Q: How does a nanobody grip a mixed surface of strands and helices, where aromatic and aliphatic side chains lie beside acidic ones? That is the problem posed by this site on a Bro-N domain-containing protein.

The target sequence is: MNELQTFSNSEFGAIRTIMIEEAPWFVGKDVATALGYKDTADAISRHVDIEDKRLVKVGEIPTLKTGNFGAHIINESGLYSLILSSKLPNAKKFKR

The starting nanobody is: DVQLQESGGGLVQAGGSLRLSCAASGSLSSFFIVGWWRQAPGKEREFVARILLGRITSLADSVKGRFTISIDSAENTLALQMNRLKPEDTAVYYCFALGGGEYWGQGTQVTVSS

Predicted starting complex, target first:
């Protein structure tokens, strides 16, 4: 069973996290919002490689409430990509 | 702008222990990722340990069971407890923080003698 856990603090707000096969995946919208991206869907589309993101469809993960079109989750590499792109536009070479 | 400063490195015999500390000028809890990387002579910098969102720990396979990473909120420091050290652990160890920017310390030398 994939356990949903929300991590929050006053700096970045609330970020929903799901452990899949013992690896953390993060709700992409939550991360992009925390980083100050105005268009979170665009940020994920532009800055997260296809292998680092996944669309979770409605009901696919029962603990994750999605909209009608699902929600993108991103892995740890995708998290790095969003963070680096928000502040260091040419820093993609530092991601793993 | 955040400054990171490592301490606690030195020379230790194989099987021994060291505790590295990283002091930060800003709150460590405000970063998405904090951690430790190392670089041995002639090798690329490699991941050692990290804490995601202040809670989720990850360690490189080569150090699992020997190293422990933690945040000391009272001192606002990131710590790496290194036990059962091996000569292969010899490297410069760098404190790392990622949030609104990417920040690295200057590094501290750890040398493990056989």

A: It begins with F32 and I33 of CDR1 and L98 of CDR3 against the target's helices. In CDR2, L53 and I56 lie on the target's strands, while R50 pairs with the target's E76. Numbering is sequential along each chain, not by an antibody scheme. Every structure and binding outcome here is a computed judgment of a modelled interface, not a measurement.

Q: Is the F32Q mutant predicted to bind more strongly than the start?

A: No, more weakly, so the start remains the current lead. F32 rests against the target's F12, I15, A34, L35 and I83, whereas the mutant cannot be placed reliably. A polar amide probably suits this greasy pocket poorly.

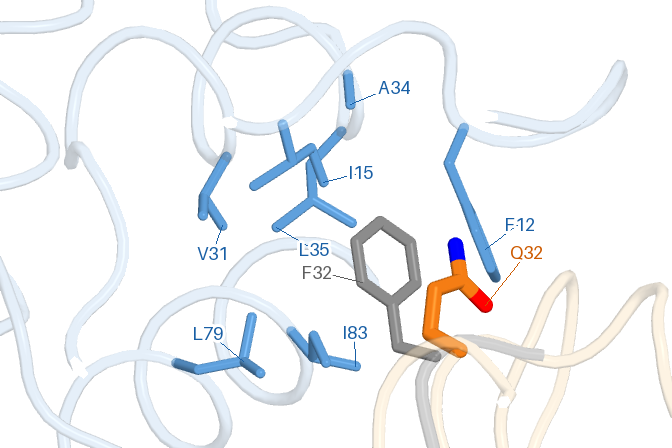
F32Q, with the old side chain gray, the new one orange, and target residues including F12, L35 and I83 blue. Here and below, any dashes link polar atoms that lie close in one sampled model; the discussion ignores those that don't recur across predictions.

Q: Would ordering S58R+F96D+G100R give me a better binder?

A: Yes, by prediction, and it becomes the current lead. S58 in CDR2 has no lasting contact, but R58 lies against the target's P24 and forms a salt bridge with its E76. D96 and R100 only graze the target. The new charge pair is a plausible cause, though the substitutions arrive together.

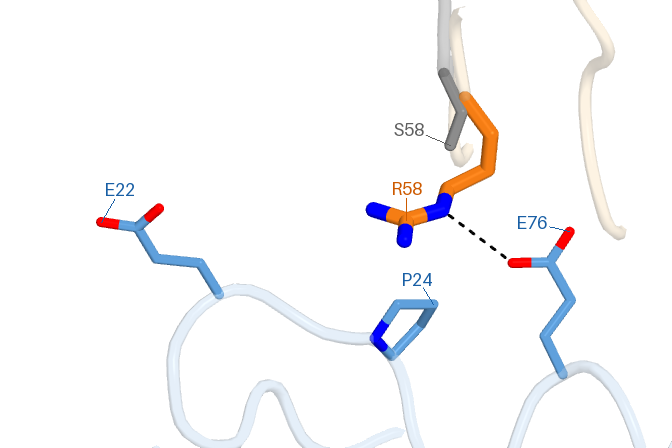
S58R beside the target's E22, P24 and E76.

Q: Would I33V+R58L be preferred for engaging the target?

A: No, the current lead is expected to bind better. V33 keeps the target's Y80 but no longer reaches its I83, and L58 touches its E76 without a charge to pair with it. Either loss could matter.

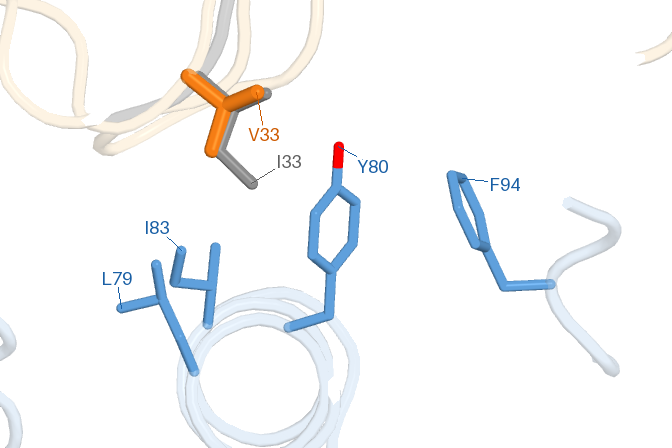
I33V near the target's Y80 and I83.

Q: Is binding worse or better with R55A+G101D?

A: Better in the model, so both are carried forward. A55 meets the target's F7 as arginine did, suggesting that a long cation is unnecessary there. D101 only brushes the target's K87, while the binder's R100 gains a backbone hydrogen bond to that lysine. Neither substitution can take sole credit.

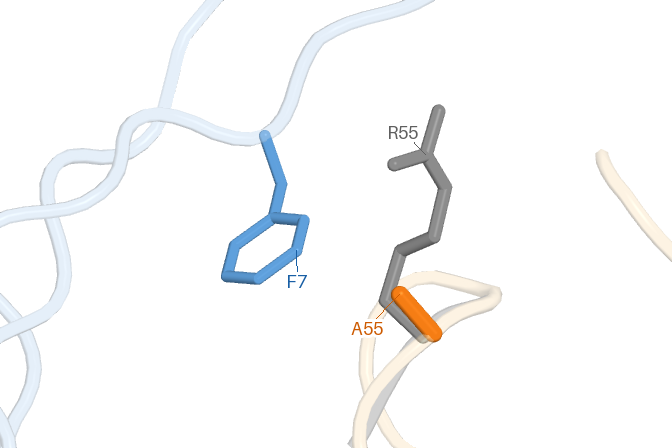
R55A next to the target's F7.

Q: How would you tag L52F+L98V+D101N: better, worse or tie?

A: Worse, as computed. F52 adds the target's L79 to leucine's partners, F26 and E76. But V98 keeps only the target's I83, giving up Y80 and L84, and N101 makes no stable contact. The binder's I33 and I56 lose some packing, and R100 its hydrogen bond. These losses may outweigh the gain.

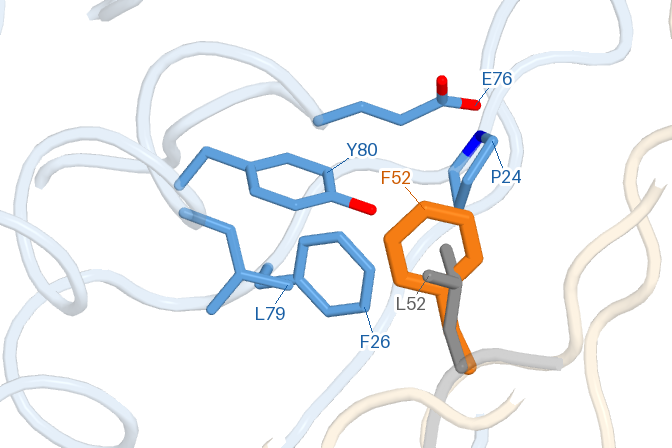
L52F among the target's F26, E76 and L79.

Q: Is F32W a stronger binder than the current lead?

A: Yes, it is predicted to be stronger and takes over. Tryptophan keeps all of phenylalanine's partners and also reaches the target's V31 and L79, although the binder's I33 lets go of L79. The larger ring probably fills the hydrophobic pocket more completely.

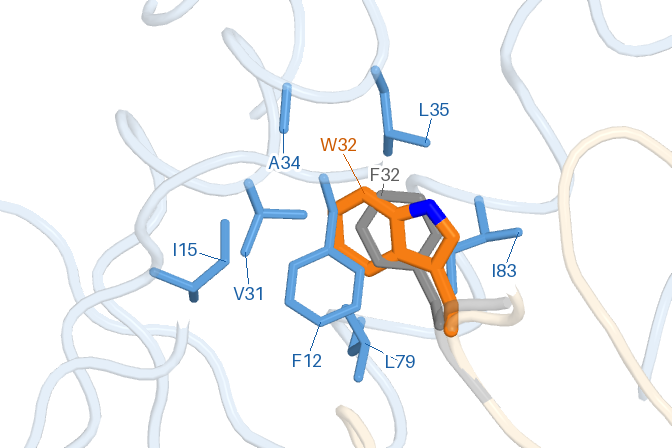
F32W amid the target's F12, I15, V31, A34, L35, L79 and I83.

Q: Would W32M+R50K+G99S be a better binder to order?

A: No, a worse one is expected. M32 loses the target's I15, V31 and L79. K50 preserves the salt bridge to the target's E76 and the hydrogen bond to its Y80, but stops packing against that ring. S99 hardly touches the target. A new salt bridge from the binder's E102 to the target's K87 apparently cannot compensate.

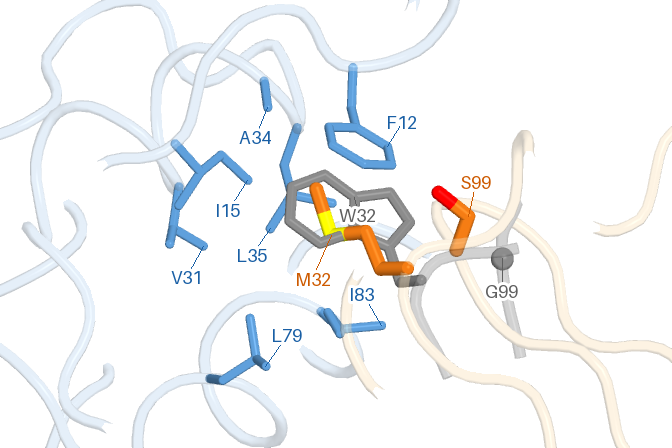
W32M and G99S, with target residues including I15, V31, L79 and I83.

Q: Would L52V+R58L engage the target better?

A: No, the predictions favor the current lead by a wide margin. V52 holds the target's F26 but falls short of its E76. L58 still lies on the target's P24 and E76, but forfeits arginine's salt bridge and its hydrogen bond to the target's E22 backbone. Both substitutions thus loosen the hold around that acidic side chain.

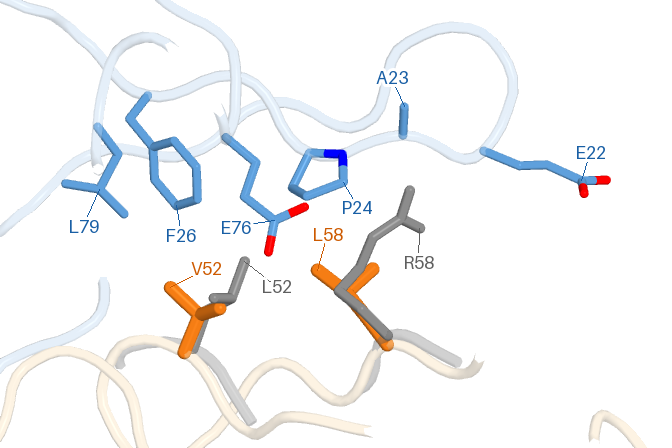
R58L and L52V near the target's E22, P24, F26 and E76.

Q: Does W32E+L98I+G99M make binding worse or better?

A: Far worse, by prediction. No trustworthy pose emerges, so the new contacts are unknown. Putting a carboxylate in tryptophan's nonpolar pocket is the likeliest problem, consistent with F32Q, but the CDR3 substitutions may contribute.

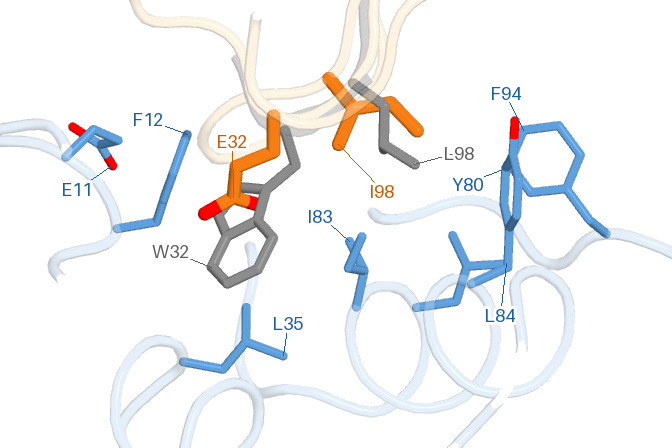
W32E and L98I laid onto the earlier design's pose, with target residues including F12, L35, Y80 and I83.

Q: Better, worse or tie for L52Y?

A: Worse in the model. Tyrosine keeps leucine's partners, adds the target's P24 and hydrogen-bonds to its E76. Yet the binder's I33 shifts from the target's Y80 and I83 to E76 and L79, and the binder's R50 stops packing on Y80. The bulky ring seems to gain its contacts by disturbing its neighbors.

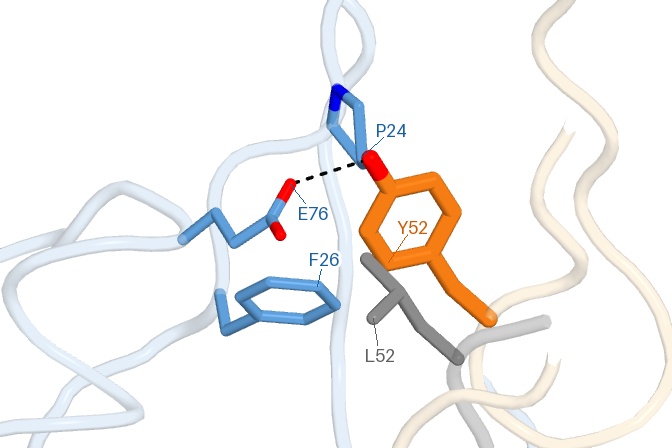
L52Y beside the target's P24, F26 and E76.

Q: Does S30L+R58P bind more strongly?

A: No, it is predicted to be much weaker. L30 touches the target's E11 just as serine does. P58 only skims arginine's former partners, and the binder's I56 comes away from the target's F7, P24 and F26, despite new contacts elsewhere. Proline may distort the backbone here as well as removing the charge.

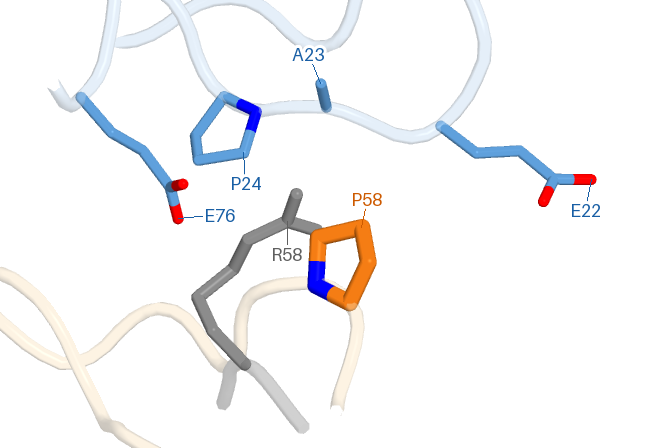
R58P near the target's E22, P24 and E76.

Q: Would ordering R58L alone get me a better binder?

A: No, a worse one, as computed. Leucine still covers the target's P24 and E76, so the likely cost is the missing salt bridge and hydrogen bond. The drop is smaller than with L52V+R58L, implying that L52V does harm of its own in that pair.

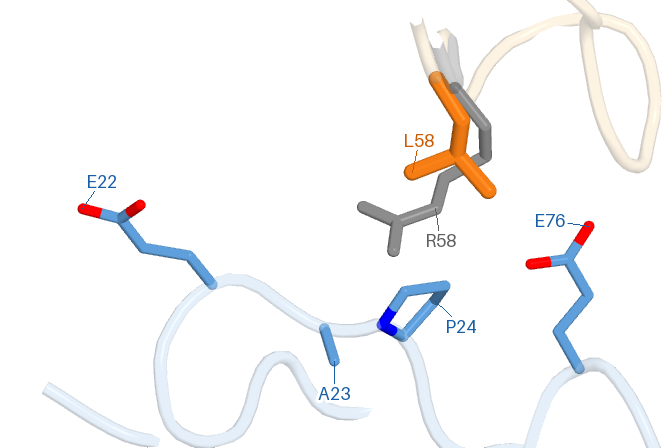
R58L with the target's E22, P24 and E76.

Q: Would I33L+L53E be preferred over the current lead?

A: No, it is expected to bind far less well, and its placement is uncertain. L53 normally nestles among the target's F7, F12, I15 and F26, where a charge would probably be costly to bury. Reshaping the binder's I33 may add to the damage.

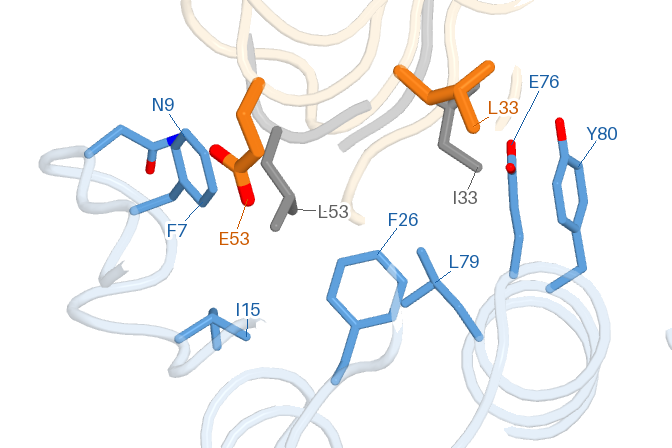
L53E and I33L, with target residues including F7, I15, F26 and Y80.

Q: Is binding worse or better with R50S+G99S?

A: Much worse in the prediction. R50 offers a salt bridge to the target's E76, plus a hydrogen bond and packing with its Y80, whereas short S50 scarcely reaches E76. S99 grazes the target's I83 as glycine does, so losing arginine is the more probable cause.

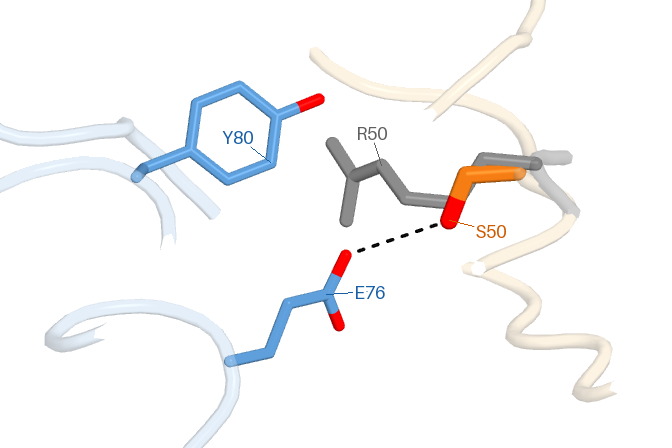
R50S beside the target's E76 and Y80.

Q: Which tag fits L53K+A55F?

A: Worse, and greatly so by computation, with no dependable pose. As with L53E, a charge replaces leucine in a nonpolar cluster, which suggests that neither sign suits it. F55 might also crowd the target's F7, where alanine sits.

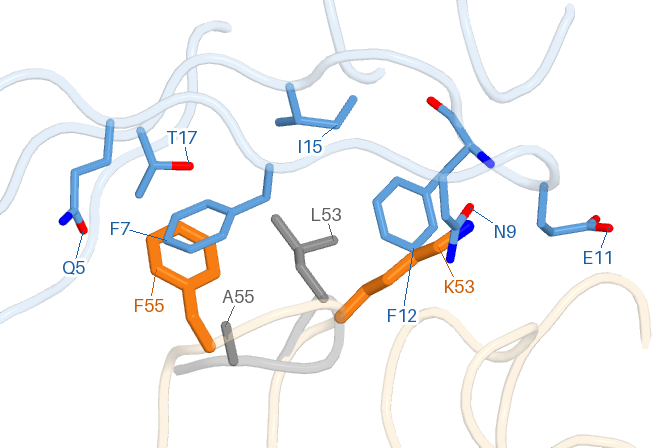
L53K and A55F laid onto the earlier design's pose, with target residues including F7, F12 and I15.

Q: Is D101T a stronger binder?

A: No, it is predicted to be about equivalent, so aspartate stays. D101 has no persistent contact in the current lead, and threonine only brushes the target's L88. This position appears peripheral.

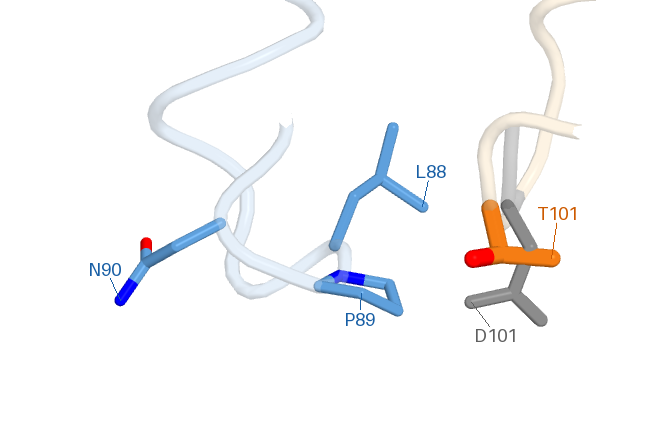
D101T near the target's L88, P89 and N90.

Q: Would I get a better binder by ordering S30T+I56F?

A: No, the model expects a far worse one. T30 keeps the target's E11, and F56 adds its T17 and M19 to F7, P24 and F26. However, the binder's L53 loses the target's F7 and I15, and the binder's I33 loses the target's I83. The larger ring may lever its neighbors away, though S30T is not ruled out.

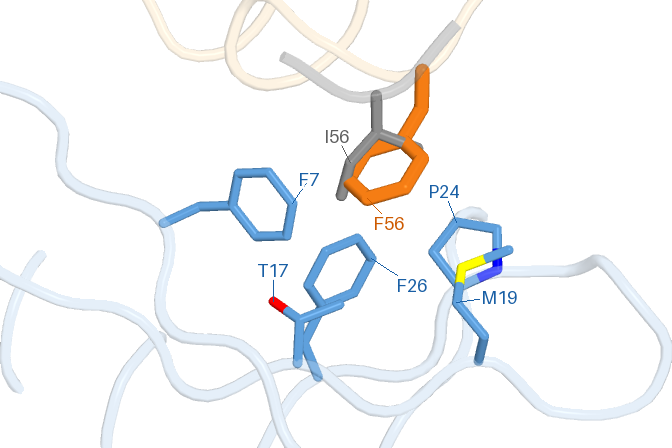
I56F against the target's F7, T17, M19, P24 and F26.

Q: Would S30R+I56M+R58Y be preferred for engaging the target?

A: No, the current lead is predicted to bind much better. R30 touches the target's E11 without forming a salt bridge, M56 trades its F26 for T17, and Y58 hardly meets its E76. Losing R58's polar bonds probably accounts for part of the decline.

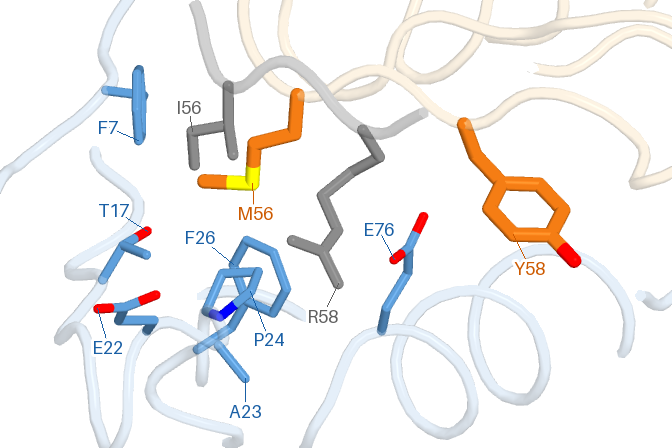
I56M and R58Y, with target residues including T17, P24, F26 and E76.

Q: Does L98A+R100F make binding worse or better?

A: Far worse, as modelled. Alanine gives up leucine's contacts with the target's Y80, I83 and L84. F100 settles against the target's L35 and K87, where arginine only grazed its E11, but this apparently cannot replace the lost helix packing.

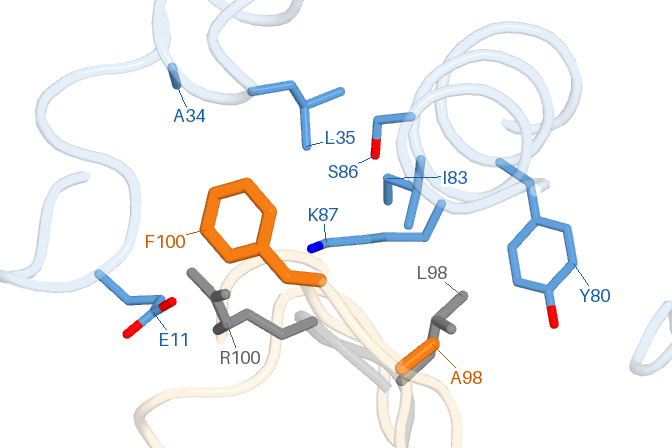
R100F and L98A, with target residues including L35, Y80, I83 and K87.

Q: Which design comes out best overall?

A: The one carrying F32W+R55A+S58R+F96D+G100R+G101D. It is predicted to bind far better than the start, with a confidently modelled interface.

Its sequence is: DVQLQESGGGLVQAGGSLRLSCAASGSLSSFWIVGWWRQAPGKEREFVARILLGAITRLADSVKGRFTISIDSAENTLALQMNRLKPEDTAVYYCDALGRDEYWGQGTQVTVSS

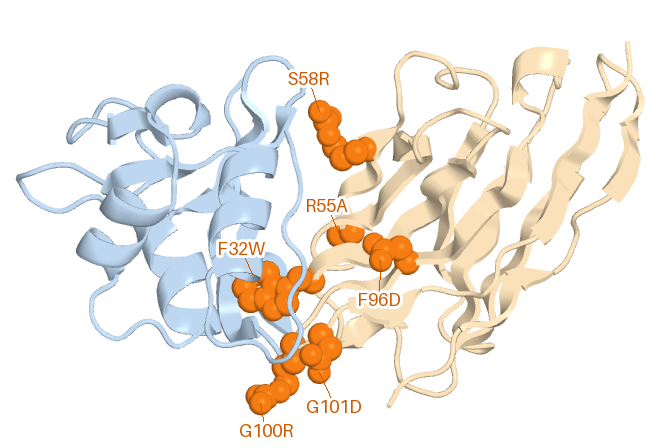
The final complex, with the target pale blue, the binder pale orange, and side chains that differ from the start as orange spheres.

Q: What does this target want from a binder?

A: The predictions favor a large aromatic at binder position 32, with tryptophan the best tried, in the pocket running from the target's F12 and I15 to L79 and I83. Around it they favor the existing aliphatic side chains: L52, L53 and I56 toward the target's strands, and I33 and L98 on the helix bearing its Y80 and I83. They also favor arginines at binder positions 50 and 58, both pairing with the target's E76. Alanine suffices at 55, and 101 accepts aspartate or threonine.

They disfavor a polar side chain at 32, extra bulk at 52 and loss of the arginine at 58. On evidence from combined substitutions only, they also argue against charge at 32 or 53, a ring at 56, and shortening 33, 50 or 98. Added contacts seem to help only when the neighboring side chains keep their main partners.